Antibody variants against UPF0298 protein FRX51_05115

A tyrosine, the second of an adjacent pair in a loop just ahead of a charged helix, is the landmark of this site on UPF0298 protein FRX51_05115. The binder is an antibody Fv. All structures and outcomes here are computed, and no experiment backs them.

Target: MFERQKRLGLLVYLYYNRDAKKLSQYGDKIYHSKKMRYLLLYVNAEGAEQILAEISQLNYVKTVLPSYFTDINQEFVGNLQE

Starting design: VH: QVQLKQSGPGLVQPSQSLSITCTVSGFSLTSNAIHWVRQSPGKGLEWLGVIWEDDRTHYNTPFTSRLSINKDNSKSQVFFKMNSLQSNDTAIYYCARIAGDDDDNQDYWGQGTLVTVSA VL: DILLTQSPVILSVSPGERVSFSCRASQSVDDDLHWYQQRTNGSPRLLIKYASELADGIPSRFSGSGSGTDFTLSINSVESEDIADYYCQQIFGIISTFGAGTKLELK

Predicted complex (target, then binder):
């Protein structure tokens, strides 16, 4: 039996919108506000603090704020599709 | 109308410091970064560094120990200072707003400042 | 640092000819590459942003292509006002670099 991992949102503020593509290695890109120059990135709650720290050290990142939303996705079962 | 105007040319003695003021109009330094680029016969165009909207700076590796970029947002001025100049620092120095976002369809460059380091 | 290698160093052409400029990056820069024109005694001027997008006010005879490591600027019919130096710039990294340039001259 598999249980859906909890996800945490990270609001990653950027100096340039073009750099949002470089963040896909850290998690799932959910929303990119070009007007506000931020990317909402979903990461597993386990390890999120280390990921936040890594992203905050990137030269093209202005700041990173945690979003305290709980994960609303349905639970996963084995090899089933989402 | 967007403009970047630079302070005039300079003659600098070896080991002395260079200071250039870039005055901008038509846009705000609180929402735009300013880049510095120099051009010399020996090395062509060379990116020197940037000052971001929040005053954070990044410098090209060879210049990290001797380059300082600052600004005064209320005066719309960016200040470029480089120490310990030698003859191979003779160049035209530019400040620029370089295209960096999807909506940036045009760049804007200062007129350039010729800096000569005497031998 | 990301090295940009431009070739050739000099292009000699007659008016009306098609020309191409090459820029090769030492690692992938995706499409984060700009092309600039610089006329004698002028500041650089943006021609192409993001490898292929024509900048405001640039004639349609200019075009750009490529992604990753191999990029091309083309002029489909050279005019005398196009005589200039041409540079590529990568903006993929926060520390940006330029190519050494290609000089376009008349035969």

Numbering runs sequentially along each chain. Binder residues carry VH or VL, and unprefixed residues belong to the target.

The landmark, Y16, initially hydrogen-bonds to VH H35, while VH W52 lies against both it and Y15. Acidic binder residues pair with K21 on the helix, K34 in a loop and R37 on a strand. VL Y50 meets R18, VL F92 meets K22, and VL I94 touches the loop residues N59 and Y60. Each variant is built on the incumbent, the best design so far, and compared with it.

1. VL F92W ranks far better than the start and becomes the incumbent. This CDR-L3 residue keeps its backbone hydrogen bond to K22 and still rests against that lysine. The broader indole plausibly covers more of the lysine's aliphatic stem. In CDR-H3, VH D101 also gains contact with N17 and a hydrogen bond to the R18 backbone, so some of the benefit may be indirect.

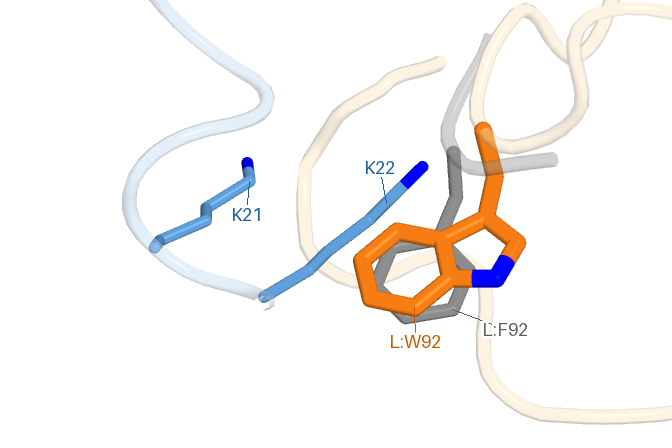
VL F92W beside K21 and K22, with the old side chain in gray, the new one in orange and target residues in blue. Throughout, dashed lines are the polar contacts of just the one model drawn; a bond that most other predictions lack is treated as absent in the text.

2. VH E53W is inferior by the score. In the incumbent, this CDR-H2 glutamate only grazes R37 and K62, whereas tryptophan lies against Y15 and R37. Neighbouring residues pick up contacts, but VH D101 loses those it just gained and VL D30 loses a salt bridge to K21. The bulky ring may improve its own surroundings at the expense of the fit elsewhere.

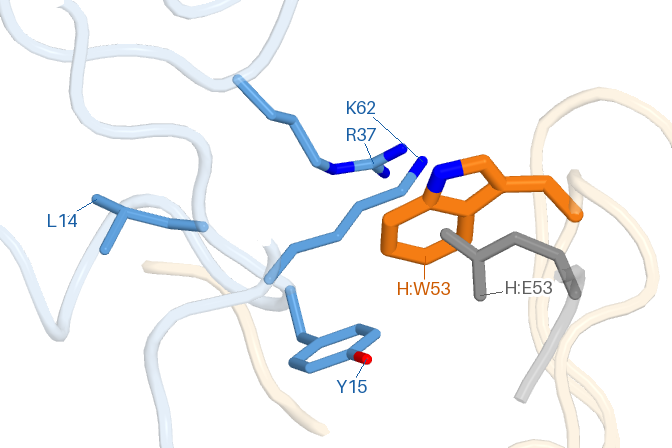
VH E53W with L14, Y15, R37 and K62.

3. With VH W52F, predicted binding is improved, and the change is carried forward. Phenylalanine contacts Y15 and Y16 just as tryptophan did, so the contacts do not explain the gain. Perhaps the smaller ring fits the tyrosine pair more comfortably.

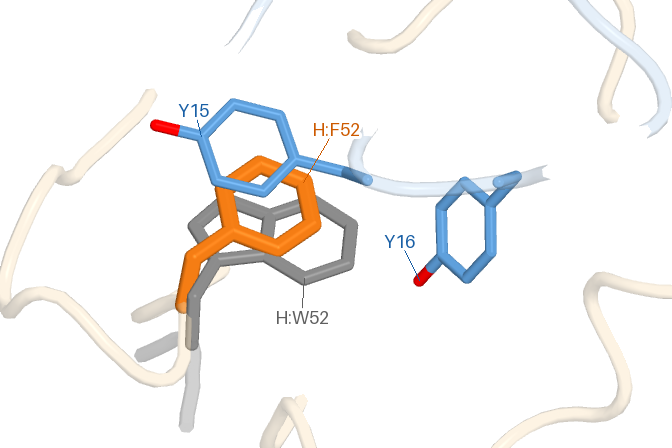
VH W52F next to Y15 and Y16.

4. VH D54F + VL Y50F + VL G93A ranks worse. VH D54 gives up its hydrogen bond and packing with Y15 for a phenylalanine against K62. VL F50 still meets R18, VL A93 makes no lasting contact, and VH H58 loses its bond to the N59 backbone. The lost hydrogen bonds are a plausible cost, but no single change can be blamed.

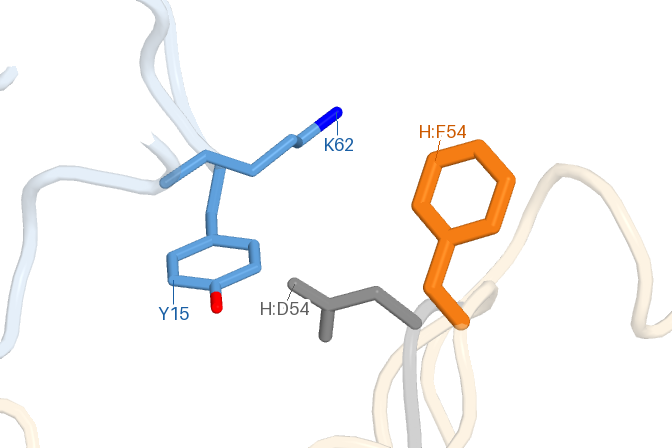
VH D54F with Y15 and K62.

5. Predicted binding is essentially unchanged by VH E53D, so the incumbent stays. The glutamate by now forms salt bridges with both R37 and K62, and the shorter aspartate reaches only K62. The bond from VH H58 to the N59 backbone also goes. Set beside the tryptophan result, this suggests that a modest acid suits this basic patch without needing both bridges.

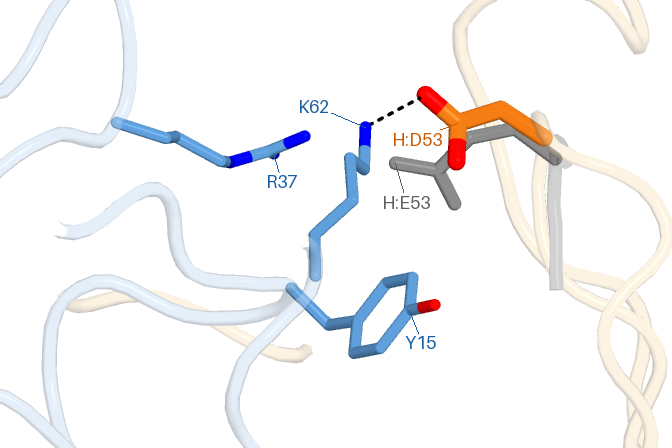
VH E53D near Y15, R37 and K62.

6. VH R56N + VH H58Y + VH D101M is expected to reduce affinity. VH N56 keeps the hydrogen bond to Y15 but drops the arginine's bonds to the V61 and K62 backbone. VH Y58 preserves the contacts with N59. VH M101 touches Y16 and R37, but its side chain cannot replace the aspartate's bonds to the N17 and R18 backbone, and VH D102 lets go of R18. A thinner polar network probably outweighs a new bond from VH S31 to R37, though the changes are not separated.

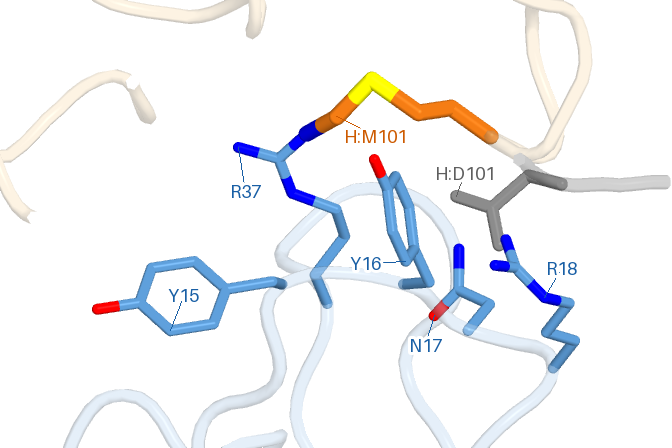
VH D101M among Y15, Y16, N17, R18 and R37.

7. VH H58N + VL D31E + VL G93Q is superior by the score, and all three changes enter the incumbent. VH N58 hydrogen-bonds to N59 itself, where histidine bound its backbone. VL E31 loses the aspartate's salt bridges to R18 and K21, and VL Q93, like the glycine, only brushes K22. CDR-H3 adjusts too: VH G100 gains a backbone bond to R18 and VH D101 a bond to N17, while VH D101 and VH D102 release R18. With gains and losses so mixed, the credit belongs to the set.

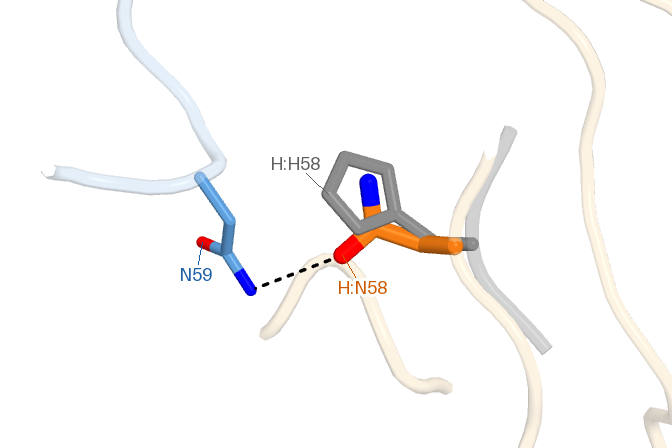
VH H58N beside N59.

8. VH R56E ranks worse. Arginine lies along Y15 and hydrogen-bonds to it and to the V61 backbone. Glutamate instead forms salt bridges with R37 and K62, in a different binding pose. Complementary charge alone seems a poor substitute for a long hydrogen-bond donor that ties two target loops together.

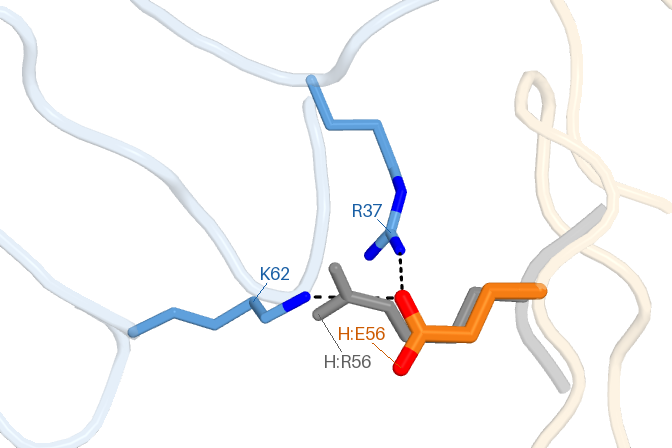
VH R56E with R37 and K62, the old binder laid onto the new pose.

9. Predicted binding is sharply reduced by VL I94E. The CDR-L3 isoleucine nestles against Y16, N59 and Y60. Glutamate keeps the two tyrosines but brings a negative charge close to D19. The hydrogen bonds from VH H35 to Y16 and VH N58 to N59 disappear, despite new salt bridges elsewhere to R18 and K21. Repulsion and the cost of sheltering a carboxylate among aromatic rings are likely causes.

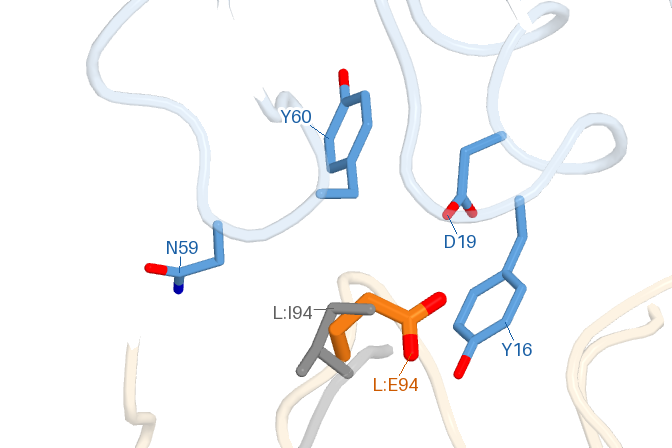
VL I94E among Y16, D19, N59 and Y60.

10. VH A33L is far inferior by the score. The CDR-H1 alanine scarcely reaches Y16, while leucine presses against both Y15 and Y16. In exchange, VH F52 loses Y16, VH D54 loses K62, and VH D101 trades a bond to N17 for one to the R18 backbone. The larger side chain appears to crowd out better contacts.

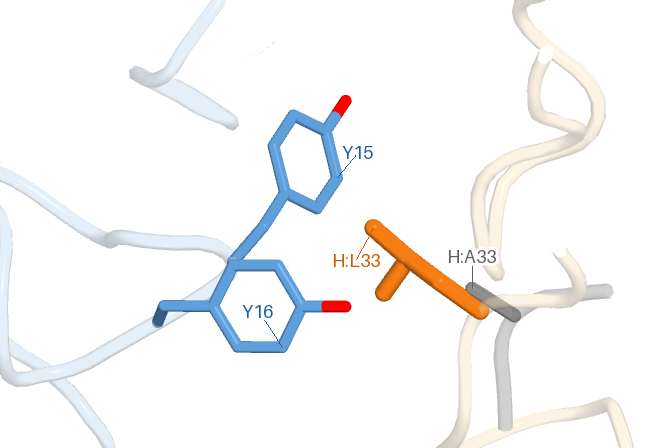
VH A33L against Y15 and Y16.

11. VL I94Y is expected to reduce affinity. Tyrosine retains contact with Y16 and Y60, leaves N59, and reaches D19 with a hydrogen bond. Although VH S31 and VH R56 gain bonds, both VH H35 and VH F52 lose Y16, and VH N58 loses N59. There is no charge repulsion this time, so the ring's bulk may be what unsettles the neighbours.

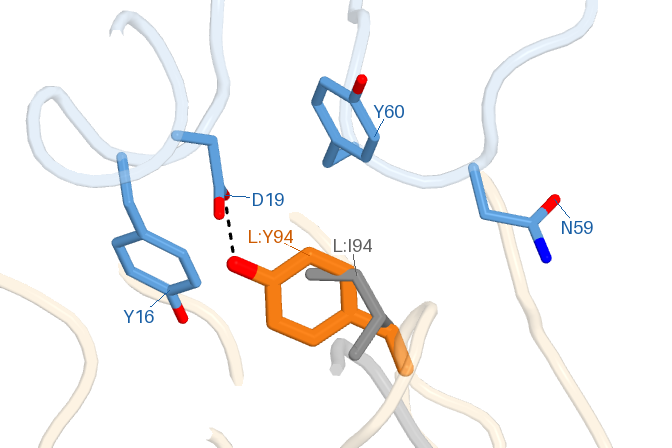
VL I94Y with Y16, D19, N59 and Y60.

12. VH F52I ranks far worse. Isoleucine touches Y15 and K62 instead of spanning Y15 and Y16. Along CDR-H2, VH E53 loses Y15, VH D54 loses K62, and VH N58 no longer bonds to N59. Hydrophobicity alone seems insufficient, as a branched chain lacks the flat face of a ring.

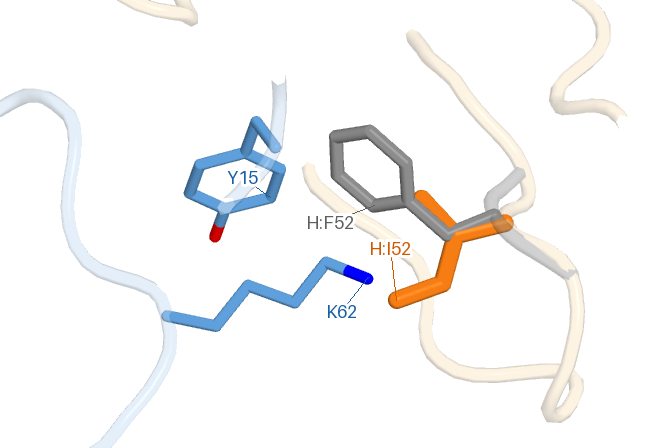
VH F52I with Y15 and K62, the old binder laid onto the new pose.

13. With VL I91E, predicted binding is greatly reduced. This CDR-L3 isoleucine lies against R18 and hydrogen-bonds to it through its own backbone. Glutamate stays in contact and makes a salt bridge, but the backbone bond goes, as does a bond from VH D101 to N17. The ion pair may not repay those losses and the cost of stripping water from the acid.

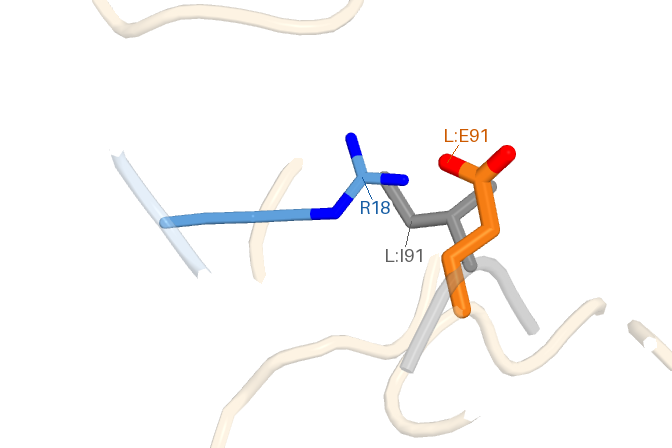
VL I91E beside R18.

14. VH F52S is expected to reduce affinity substantially. Serine keeps only Y15 of the tyrosine pair. Y16 also loses VH H35 and VL I94, and the bond from VH N58 to N59 breaks. Removing the ring probably leaves a gap that loosens the whole seat for Y16.

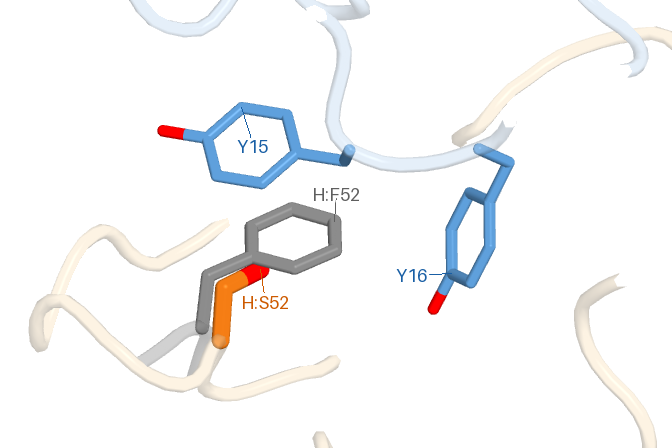
VH F52S facing Y15 and Y16.

15. VL I94V ranks about level with the incumbent, which is retained. Valine, one carbon smaller, keeps N59 and Y60 and gives up Y16 without disturbing other contacts. Unlike glutamate or tyrosine, a compact nonpolar residue seems to leave the surroundings intact, and its own contact with Y16 looks dispensable.

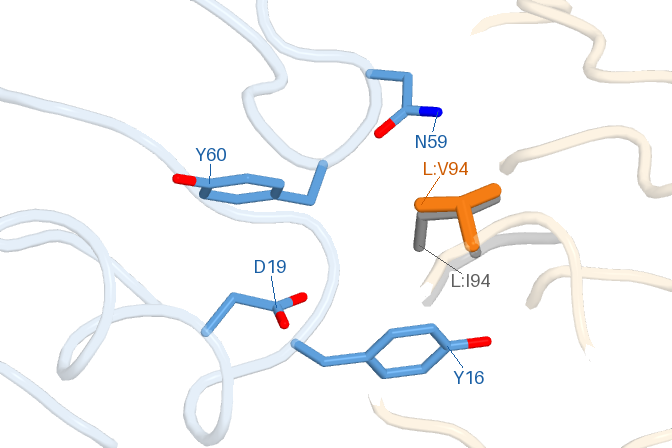
VL I94V near Y16, D19, N59 and Y60.

16. VH F52N is inferior by the score. Asparagine contacts Y15 but not Y16, and VH N58 again loses its bond to N59. The penalty is milder than with isoleucine or serine, perhaps because fewer neighbouring contacts are disturbed. Still, only the aromatic residues have spanned both tyrosines.

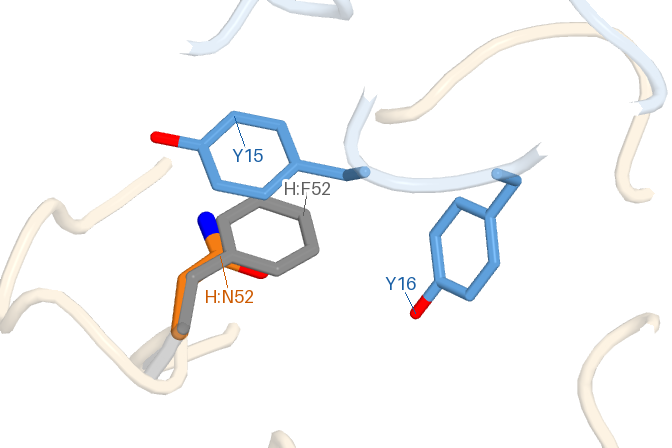
VH F52N with Y15 and Y16.

17. VH F52V + VH D102Y + VL D32Y ranks far worse. VH V52 reaches only Y15, and VH Y102 gives up the salt bridge to K34 for a glancing touch on R37. In CDR-L1, VL Y32 removes an acid near D19 and lies against R18, bonding to its backbone, but sacrifices a salt bridge to K21. The bonds from VH H35 to Y16 and VH N58 to N59 also vanish. Earlier variants make the missing VH ring a suspect, though the lost ion pairs may contribute.

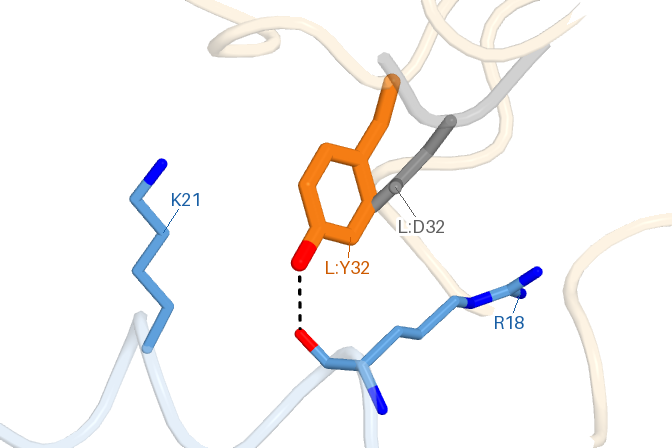
VL D32Y near R18 and K21.

18. For VH D54M + VH G100Q + VL I91Y, predicted binding is strongly reduced. In the incumbent, VH D54 bonds to Y15 and touches K62, while VH G100 and VL I91 both bond to R18 through their backbones. The variant cannot be placed reliably on the target, so its contacts cannot be read. Crowding around R18 is possible but remains a guess.

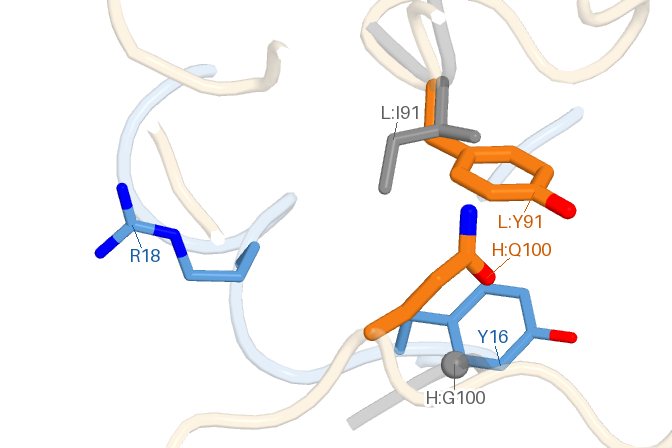
VH G100Q and VL I91Y with Y16 and R18.

The best design overall is variant 7, which carries VH W52F + VH H58N + VL D31E + VL F92W + VL G93Q. It ranks far better than the start, and its interface is predicted with confidence.

Final design: VH: QVQLKQSGPGLVQPSQSLSITCTVSGFSLTSNAIHWVRQSPGKGLEWLGVIFEDDRTNYNTPFTSRLSINKDNSKSQVFFKMNSLQSNDTAIYYCARIAGDDDDNQDYWGQGTLVTVSA VL: DILLTQSPVILSVSPGERVSFSCRASQSVDEDLHWYQQRTNGSPRLLIKYASELADGIPSRFSGSGSGTDFTLSINSVESEDIADYYCQQIWQIISTFGAGTKLELK

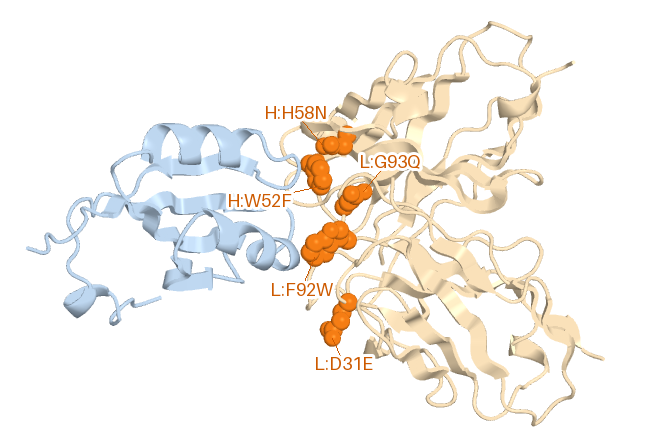
The final complex, with the target in pale blue, the binder in pale orange and side chains that differ from the start as orange spheres.

The predictions favor a binder that cradles Y15 and Y16 without crowding them. That means an aromatic at VH 52, preferably phenylalanine, a small residue at VH 33, and VH H35 bonded to Y16. VL 94 does best with isoleucine or valine against N59 and Y60. At the helix, tryptophan is favored at VL 92 over K21 and K22, and isoleucine at VL 91 beside R18.

Around this core, the favored design holds Y15 with VH D54 and VH R56, N59 with VH N58, N17 with VH D101, and R18 with VL Y50 and the VH G100 backbone. Acids meet the basic residues: VH 53, as glutamate or aspartate, near R37 and K62, VH D102 at K34, and VL D30 and VL D32 at K21. Several of these polar positions were changed only in combination or not at all, so their individual worth is less certain.

The predictions argue against added bulk at VH 33, VH 53 or VL 94, loss of the ring at VH 52, and glutamate at VH 56, VL 91 or VL 94. Although the site is rich in basic residues, a new salt bridge is not expected to help when it displaces existing packing and hydrogen bonds.